# Reshaping a minibinder against a bacterial DNA methyltransferase

The surface this binder covers, on a bacterial adenine-specific DNA methyltransferase, is a mix of loops and short helical stretches. Aromatic side chains lie among arginines and glutamates, and a 71-residue minibinder with three helices and a short tail rests across them. All structures and binding effects described here are computational estimates that still await testing in the laboratory.

Target sequence: MRGDVSHPNQGGFDVVIGNPPYVNRRELSYRITGFETDNVDDIYASCCERSAQITRPDGRLSLIVPIRSQFADRDESLRKFYERRFDAIWVSTFQERPAALFQVKVRSTIITAAGYGSVSELHTTLTHSWIEAFRPHLMATLRYSLRPAGSRTPNWMRASSDAMFELIDTLLAKGTISSTPLVRVSDYSVGFKKTATYFLSTYTVPPVTYDKTTHATVPLNEGKLFVQNRKDQLAASAIAASRLAFLWWTFTGDCFNVTKGTMSQIPFSPHAYGQDTFDALVELGERIEEALPAVRSWDLNSGKYVGGYAIPELRHLTGQADEIMLEAIGRIDLLPEIQYAHARMYKSTGISATTLRKLPFEVEV

Starting binder: MLEEKIEEYVKIFKEEFKKDGIDDIDEEEFLKEFREFAKKKGSNKDTILADLYDFYNYYKDRKIIKHYKKV

The two are predicted to dock like this:
């Protein structure tokens, strides 16, 4: 073909790179229309679509976009457009701490794409947590993983390795932590905090929050995953305490908010792997619950002693959840992969200089 | 040279460990454990720096948890 100019008039550029604006369409004084991606709230989607349109068939594209492009329902039009246009897509994702790509601390995604036609290869990284000293070497520290053919994994799910991509895909074939039909409300739930640092902050016994001044109990800001009965509650709590459940959250969402949607879709059905597996999860859930009083903690925030649990101190128990789940599918060999991925993804041990293990006042037993 | 990059990374990691309050890192032990990790992973020229960064985070997790228990 080349090395030479054989087509002086051609449609598009050899290379397109950019950092399109992250602006809600409602903030514009003018209207952008005529794109398949018009439904996306922010105009970066229109810019991404146009960028792909001006890239020649054998050209390459690389764009920096918000992390929500990988998973938000409304961004599906953009993902589908790219999957129809490029036969190979590489998606890298970057945390905002300890270092960020931009001075403004945001989680960013880089979409790189090449080839012409329907996607045959989608490669993703985990949400890369990196240190500023490595900025000159940042790209050398990335690991891309290939989405399995015919995968059940959602959207542009991130993965830490090919093995982890395959594991999640395999687990999704047998269902999720939620029952079918979904329990909407019951006396039995797994509570969870709406953020996470080391593990998903889950519990069968809600921690108690106190007003700093009055010492009265106040409501905890939490979500709940409802289950059918006590044994299901214990089994679900064990599953939710796993590194695998934490990784599911980091692979599929924004790596900041823990939502009921994410919690309800954790890819391990407690009843799908036989009674011995279910019973082992129930027993583990009992041991975790029994240990919660010993790891109570409080953070002073907005005039409240906000209750929690120092769950990393229970990692000898919560780590058994990963073992049970992997043994259930004959893949205990993947335990190191889960541990490696988790070590890359957690934000901190959840222990800060201001975290209390005792309240500065007496509490009635 | 690749070996020189590995040494550069280890110098950076040592400084980052100090920032995390971990100042008792034995560099020879770290590199020995990394070489065993890399062998098991099947590291090559193209992956070894990514593998080194994975290993650093895994090693740090072990050290932070051990250090935390001292408190």

Residues numbered up to 71 below belong to the binder, and all higher numbers to the target. At the start, helix 1 lies against the target's I131, F134 and H137, and helix 2 meets E337 and Y340. Helix 3 runs from T141 past R143 and R344 to R315, where the tail takes over. Each trial mutates the working design, the best so far, and is compared with it.

## Helix 1 and the surface around T141

Trial 1 makes E8T/A50Q, and the predicted effect is neutral. In helix 1, the short threonine gives up E8's hydrogen bond to H137. In helix 3, glutamine keeps alanine's contact with T141 and reaches L142, hydrogen bonding to its backbone. The loss and gain may cancel, or both may matter little. The starting binder remains the working design.

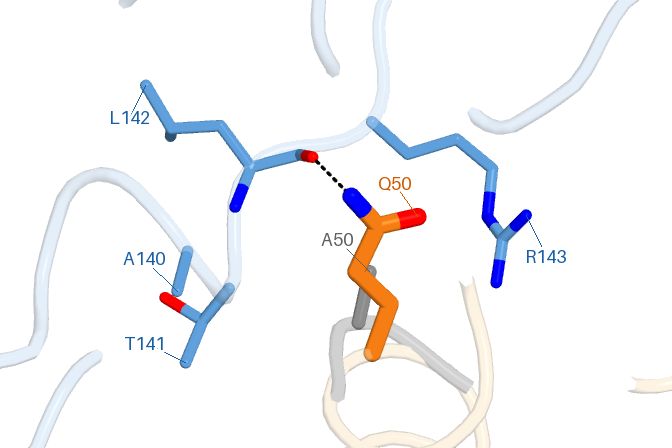
A50Q beside target A140, T141, L142 and R143, with the old side chain in gray, the new one in orange and the target's residues in blue. In every panel, a dashed line is a polar contact in that particular model; the text goes by what most predictions agree on, which may be fewer bonds.

Trial 2, Y9W/K41R/K63L/I65E, is predicted to improve binding. Tryptophan retains the tyrosine's contacts with F134 and H137, and its larger ring also covers A140 and T141. R41, in helix 2, keeps the salt bridge to E337 and leans against R143 despite their shared charge. E65, late in helix 3, adds a salt bridge to R315, while position 63 stays off the target. Wider burial and the new charge pair plausibly outweigh losses elsewhere, including the D54 bridge to R143, but no single mutation can be credited. All four enter the working design.

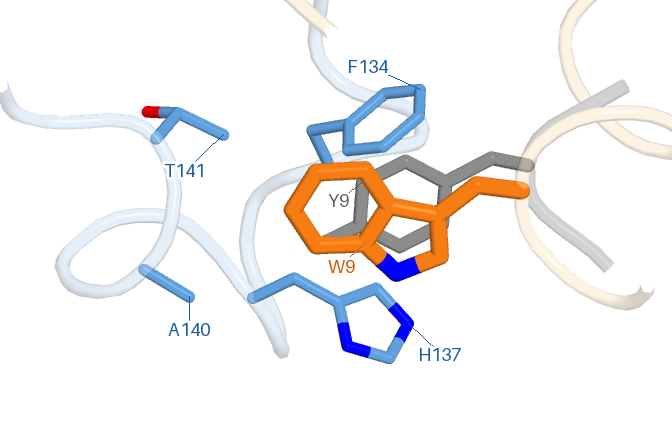
Y9W with target F134, H137, A140 and T141.

In trial 3, E16Y/K66E has a negative predicted effect. Tyrosine rests on I131 just as the glutamate did, and position 66 has no lasting contact in either form. Y53 gains contacts along the nearby loop, but E8 loses its bond to H137 and W9 leaves A140. The bulkier residue may unsettle helix 1, though the contacts offer no firm explanation. The pair is dropped.

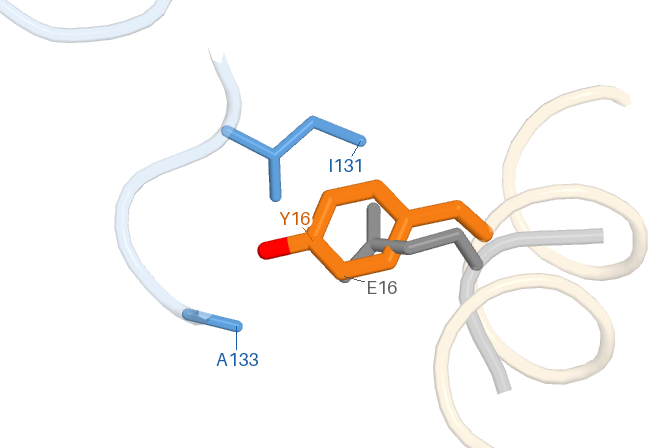
E16Y near target I131 and A133.

Trial 4 combines F37V/A50Q and leaves predicted binding essentially unchanged. Valine in helix 2 still touches Y340, so that contact does not seem to require a ring. Glutamine trades A50's contact with T141 and backbone bond to A140 for contacts with L142 and R143, again bonding to the L142 backbone. This looks like an even exchange, and the working design stays as it is.

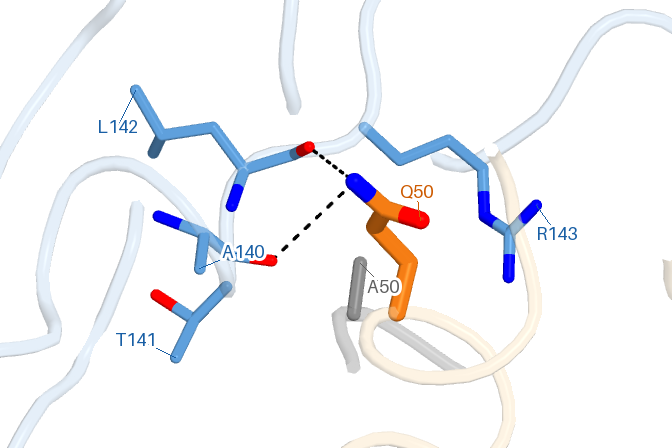
A50Q among target A140, T141, L142 and R143.

## The charged center and its flanks

For trial 5, R41K/E65M, the predicted effect is positive. The restored lysine keeps the E337 salt bridge and packs against Y340 instead of R143. Methionine gives up the charge pair with R315 but lies across Y198, R315 and T349, while its backbone hydrogen bonds to R315. D54 regains its bridge to R143, and Y68 also forms a backbone bond to R315. A flexible nonpolar chain may suit this spot because an arginine's stem and a tyrosine's ring both offer surface to bury. Both mutations are carried forward.

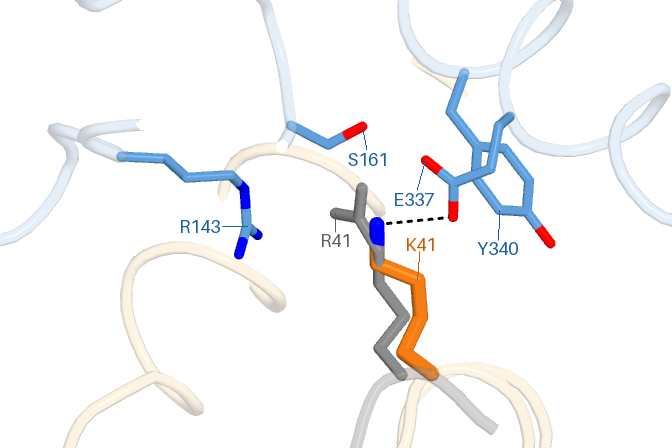
R41K with target R143, S161, E337 and Y340.

Trial 6 introduces I12V/E16D, which is predicted to impair binding. Each helix 1 side chain becomes one carbon shorter and keeps its partner, F134 for position 12 and I131 for position 16. However, the hydrogen bonds from E8 to H137 and from A50 to A140 disappear. Shorter side chains may seat the helix less snugly, and valine and aspartate are also modest helix formers. Neither is kept.

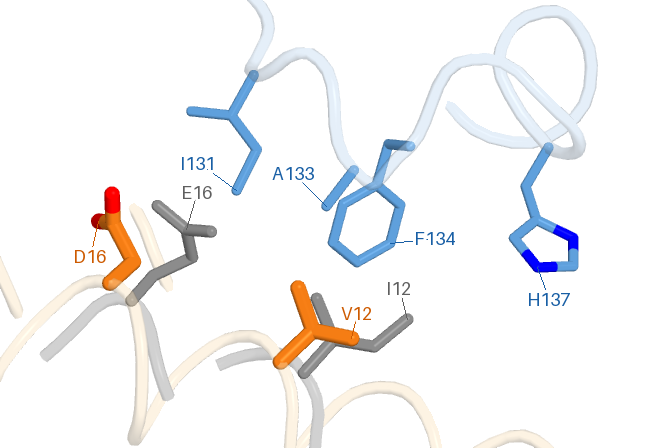
I12V and E16D facing target I131, A133, F134 and H137.

With E16Y/A50M/Y58S/M65L, trial 7 has a strongly negative predicted effect. The original residues touched I131, T141, Y340 and the R315 region, so the mutations span the interface. The variant cannot be placed reliably on the target, which leaves no new contacts to interpret and no way to assign blame. The working design is unchanged.

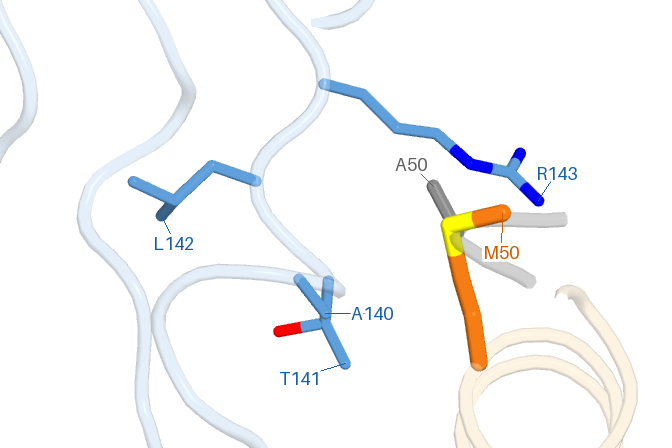
A50M with target A140, T141, L142 and R143.

## The binder's tail and the region around R315

Trial 8, A50L/K69W, is predicted to impair binding severely. Leucine spreads over T141, L142 and R143, but the backbone bond to A140 is lost. In the tail, K69 had packed against E313 and bonded to R315 through its backbone, whereas tryptophan lies on T349 and I351. Y68 also leaves P312 and E313. Removing a positive charge near R357 apparently does not make up for these shifts, and the pair is discarded.

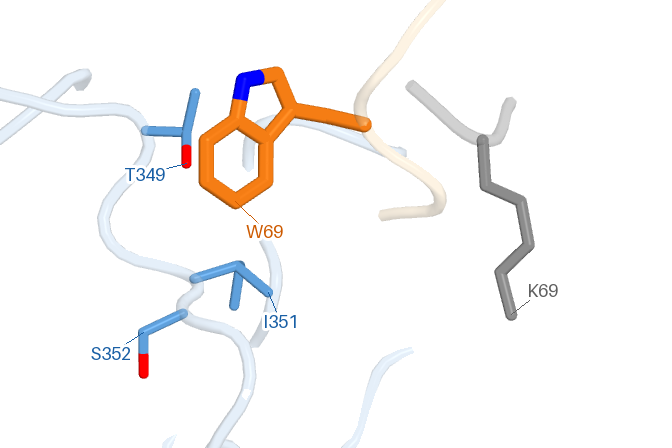
K69W near target T349, I351 and S352, with the old binder laid onto the new pose.

Trial 9, E29K/Y68L, is predicted to improve binding. Position 29 in helix 2 has no lasting target contact before or after. Leucine in the tail keeps the tyrosine's contacts with P312 and I351 and its backbone bond to R315, and it packs against R315 in place of E313 and T349. A compact nonpolar side chain may fit better here, although an indirect effect of the charge reversal at 29 cannot be excluded. Both join the working design.

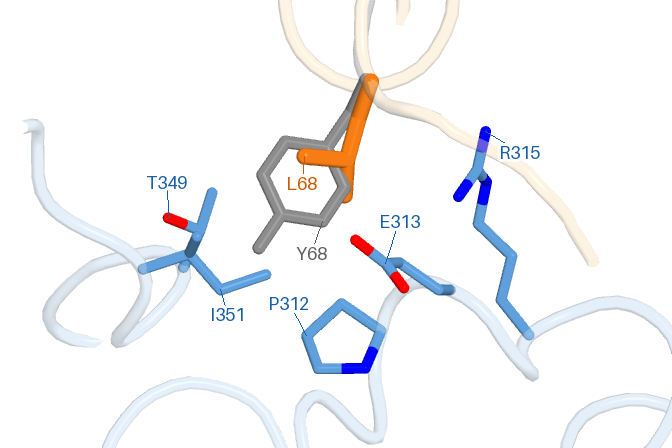
Y68L among target P312, E313, R315, T349 and I351.

Trial 10 brings F13Y/I64D/L68I/K69M, and the predicted effect is strongly negative. Y13 still meets F134, while D64 loses the isoleucine's faint contact with Y346 and T349. I68 touches only T349, leaving P312, R315 and I351. M69 lies against E313 and R315, but neither tail position retains its backbone bond to R315. D61 also abandons Y346 for a salt bridge with K347. A displaced helix end and tail are a likely cause, and none of the mutations is kept.

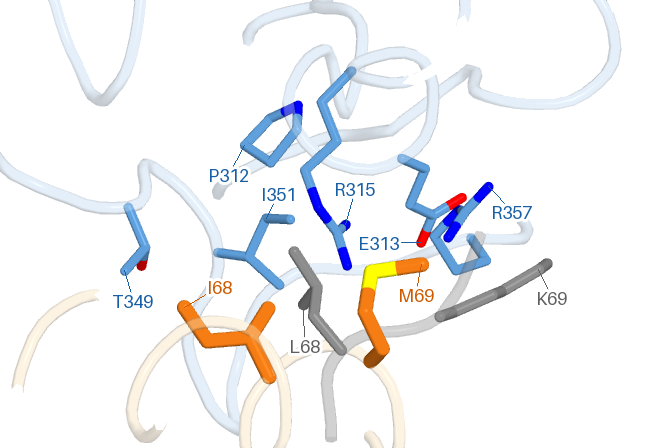
L68I and K69M with target P312, E313, R315, T349, I351 and R357.

The predicted effect of trial 11, Y58F/M65E, is negative. Without its hydroxyl, the helix 3 ring at 58 stays on Y340 but loses A343. Glutamate keeps the hold on R315, replaces methionine's packing on Y198 with a hydrogen bond, and forms a salt bridge to R243. L68 moves from I351 to T349. New polar bonds may not repay the cost of stripping water from a charged group, so more bonds need not mean a better fit. The working design stands.

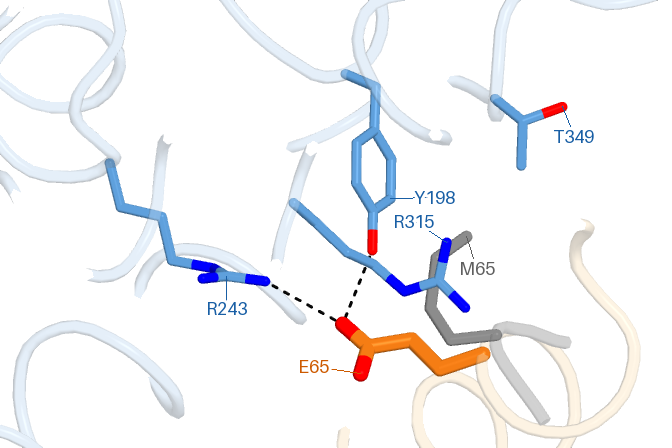
M65E with target Y198, R243, R315 and T349.

## The F134 loop and the length of helix 3

Trial 12 makes I12Q/F13E/N57Y/M65Y and is predicted to impair binding greatly. The polar replacements at 12 and 13 both lose F134, and W9 slides toward I131, away from H137, A140 and T141. Y57 adds S129 and A343 to the asparagine's contact with R344, while Y65 holds R315 but loses Y198. Breaking up the nonpolar cluster around F134 probably contributes. The variant is set aside.

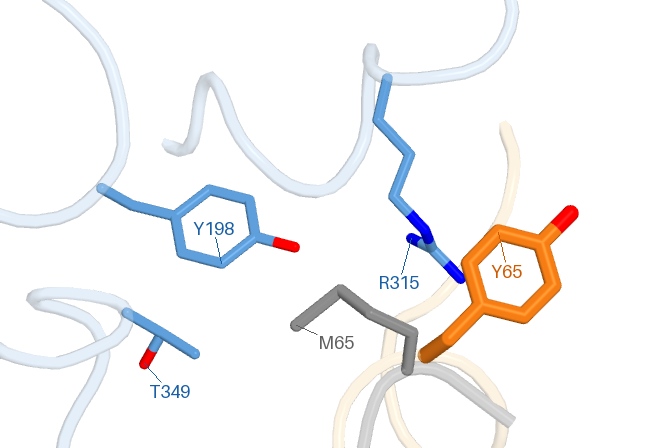
M65Y beside target Y198, R315 and T349.

In trial 13, K41R/M65E has a large negative predicted effect. Arginine keeps E337 but leaves Y340, and glutamate only packs on R315, without a salt bridge. Positions 65, 68 and 69 all lose their backbone bonds to R315, and D54 loses R143. This reverses trial 5 and supports K41 and M65 as a pair, without separating their contributions. Both stay in the working design.

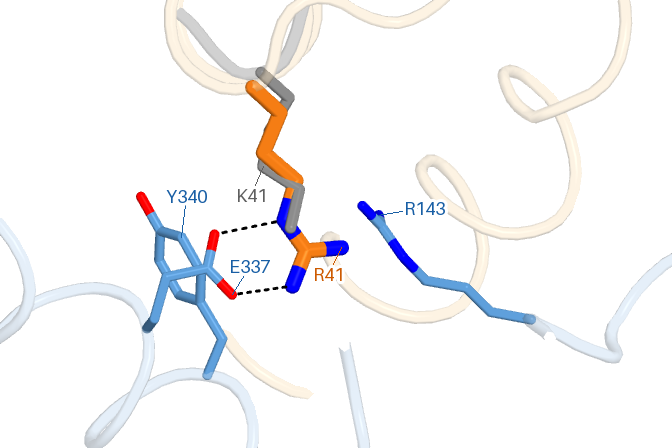
K41R with target R143, E337 and Y340.

Trial 14, I64K/L68K, is predicted to impair binding sharply. K64 only grazes Y346, much like the isoleucine. K68 ends up on T349, giving up P312, I351 and both the packing and the backbone bond with R315. The links from D54 to R143 and from D61 to Y198 also vanish. Added positive charge probably sits poorly on a nonpolar patch beside an arginine, and the lysines are not retained.

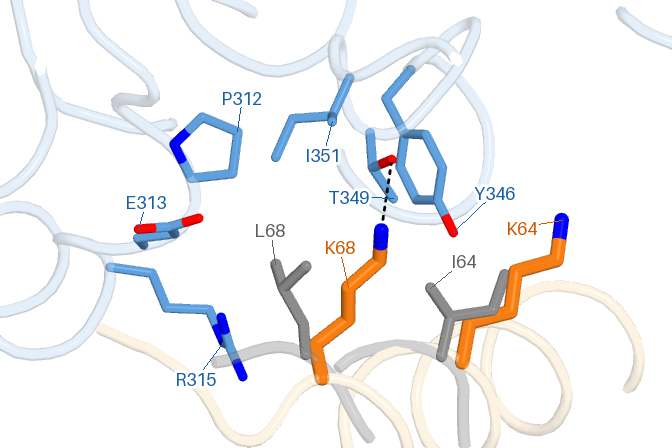
L68K and I64K near target P312, E313, R315, Y346, T349 and I351.

For L49V/Y53F in trial 15, the predicted effect is negative. In helix 3, valine packs on A140 and T141, where leucine only brushed A140, and W9 loses both of those contacts. F53 stays against H128, T141 and R344 but shifts from F134 to W130 and I131. Lacking a hydroxyl, it cannot hydrogen bond to the I131 backbone. Either that loss or the displacement of W9 could account for the result. Both mutations are dropped.

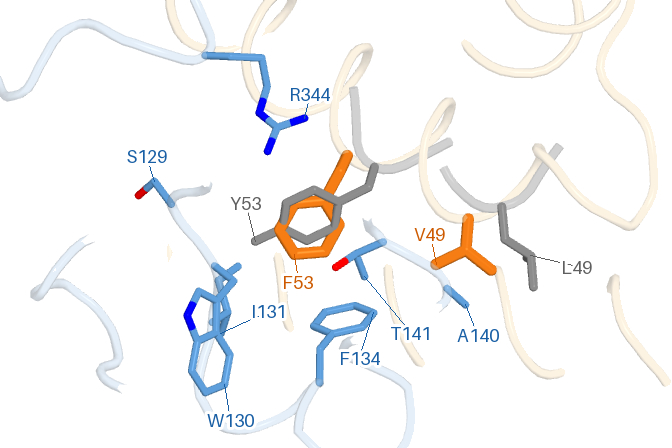
Y53F and L49V with target S129, W130, I131, F134, A140, T141 and R344.

Trial 16, I12K/M65D, has a strongly negative predicted effect. Lysine still touches F134 but brings a charge to a nonpolar cluster. Aspartate forms a salt bridge with R315, at the price of methionine's packing on Y198 and R315 and its backbone bond. K70 also comes off R315. Charge pairing seems a poor substitute for that fit, though K12 may share the blame. The working design is retained.

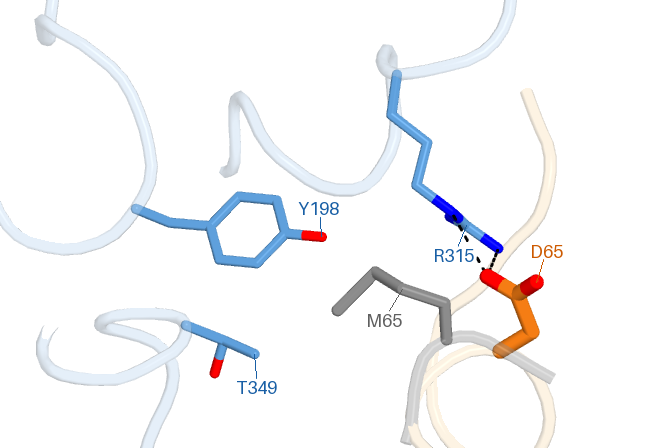
M65D with target Y198, R315 and T349.

Trial 17 introduces F13R/N57G and is predicted to impair binding severely. Arginine leaves F134 and only skims P98, S129, W130 and I131, while W9 shifts as it did in trial 12. Glycine loses the asparagine's contact with R344 and may also loosen helix 3. Neither is carried forward.

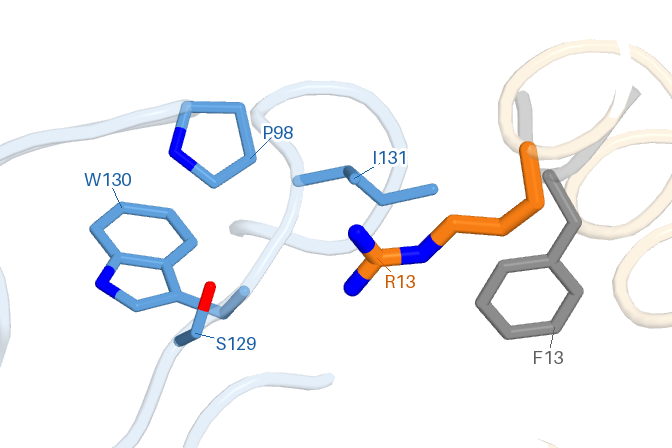
F13R near target P98, S129, W130 and I131, with the old binder laid onto the new pose.

## The whole interface

The best design overall comes from trial 9. It differs from the start by Y9W/E29K/K63L/I65M/Y68L and is predicted to bind far better, with a confidently modelled interface.

Final binder: MLEEKIEEWVKIFKEEFKKDGIDDIDEEKFLKEFREFAKKKGSNKDTILADLYDFYNYYKDRLIMKHLKKV

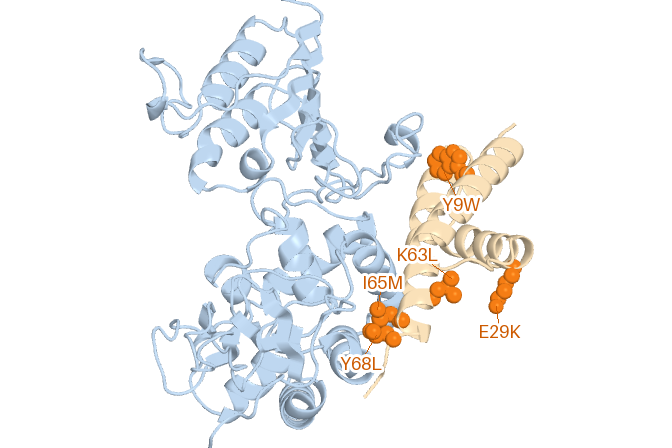
The final complex, with the target in pale blue, the binder in pale orange and the side chains that differ from the start as orange spheres.

Because mutations were always tested in groups, the preferences at individual positions are inferences. In helix 1, the predictions favor a nonpolar cluster around the target's F134: a broad tryptophan at 9 that reaches A140 and T141, with I12 and F13 beside it and E16 against I131. Variants with polar or charged replacements at 12 or 13 all fare worse.

In the center, they favor K41 between E337 and Y340, and acidic D51 and D54 facing R143, with D54 also pairing with R344. Y53 bonds to the loop backbone, N57 rests on R344, Y58 covers Y340, and D61 bonds to Y198 and Y346. Position 50 accepts alanine or glutamine, while leucine and methionine appear there only in much poorer designs.

Around R315, the predictions favor flexible, nonpolar M65 and compact L68, together with K69 and backbone hydrogen bonds that hold the tail in place. They argue against trading M65 for an acid merely to match a nearby arginine, adding charge at 64 or 68, or making changes that pull the tail's backbone away from R315.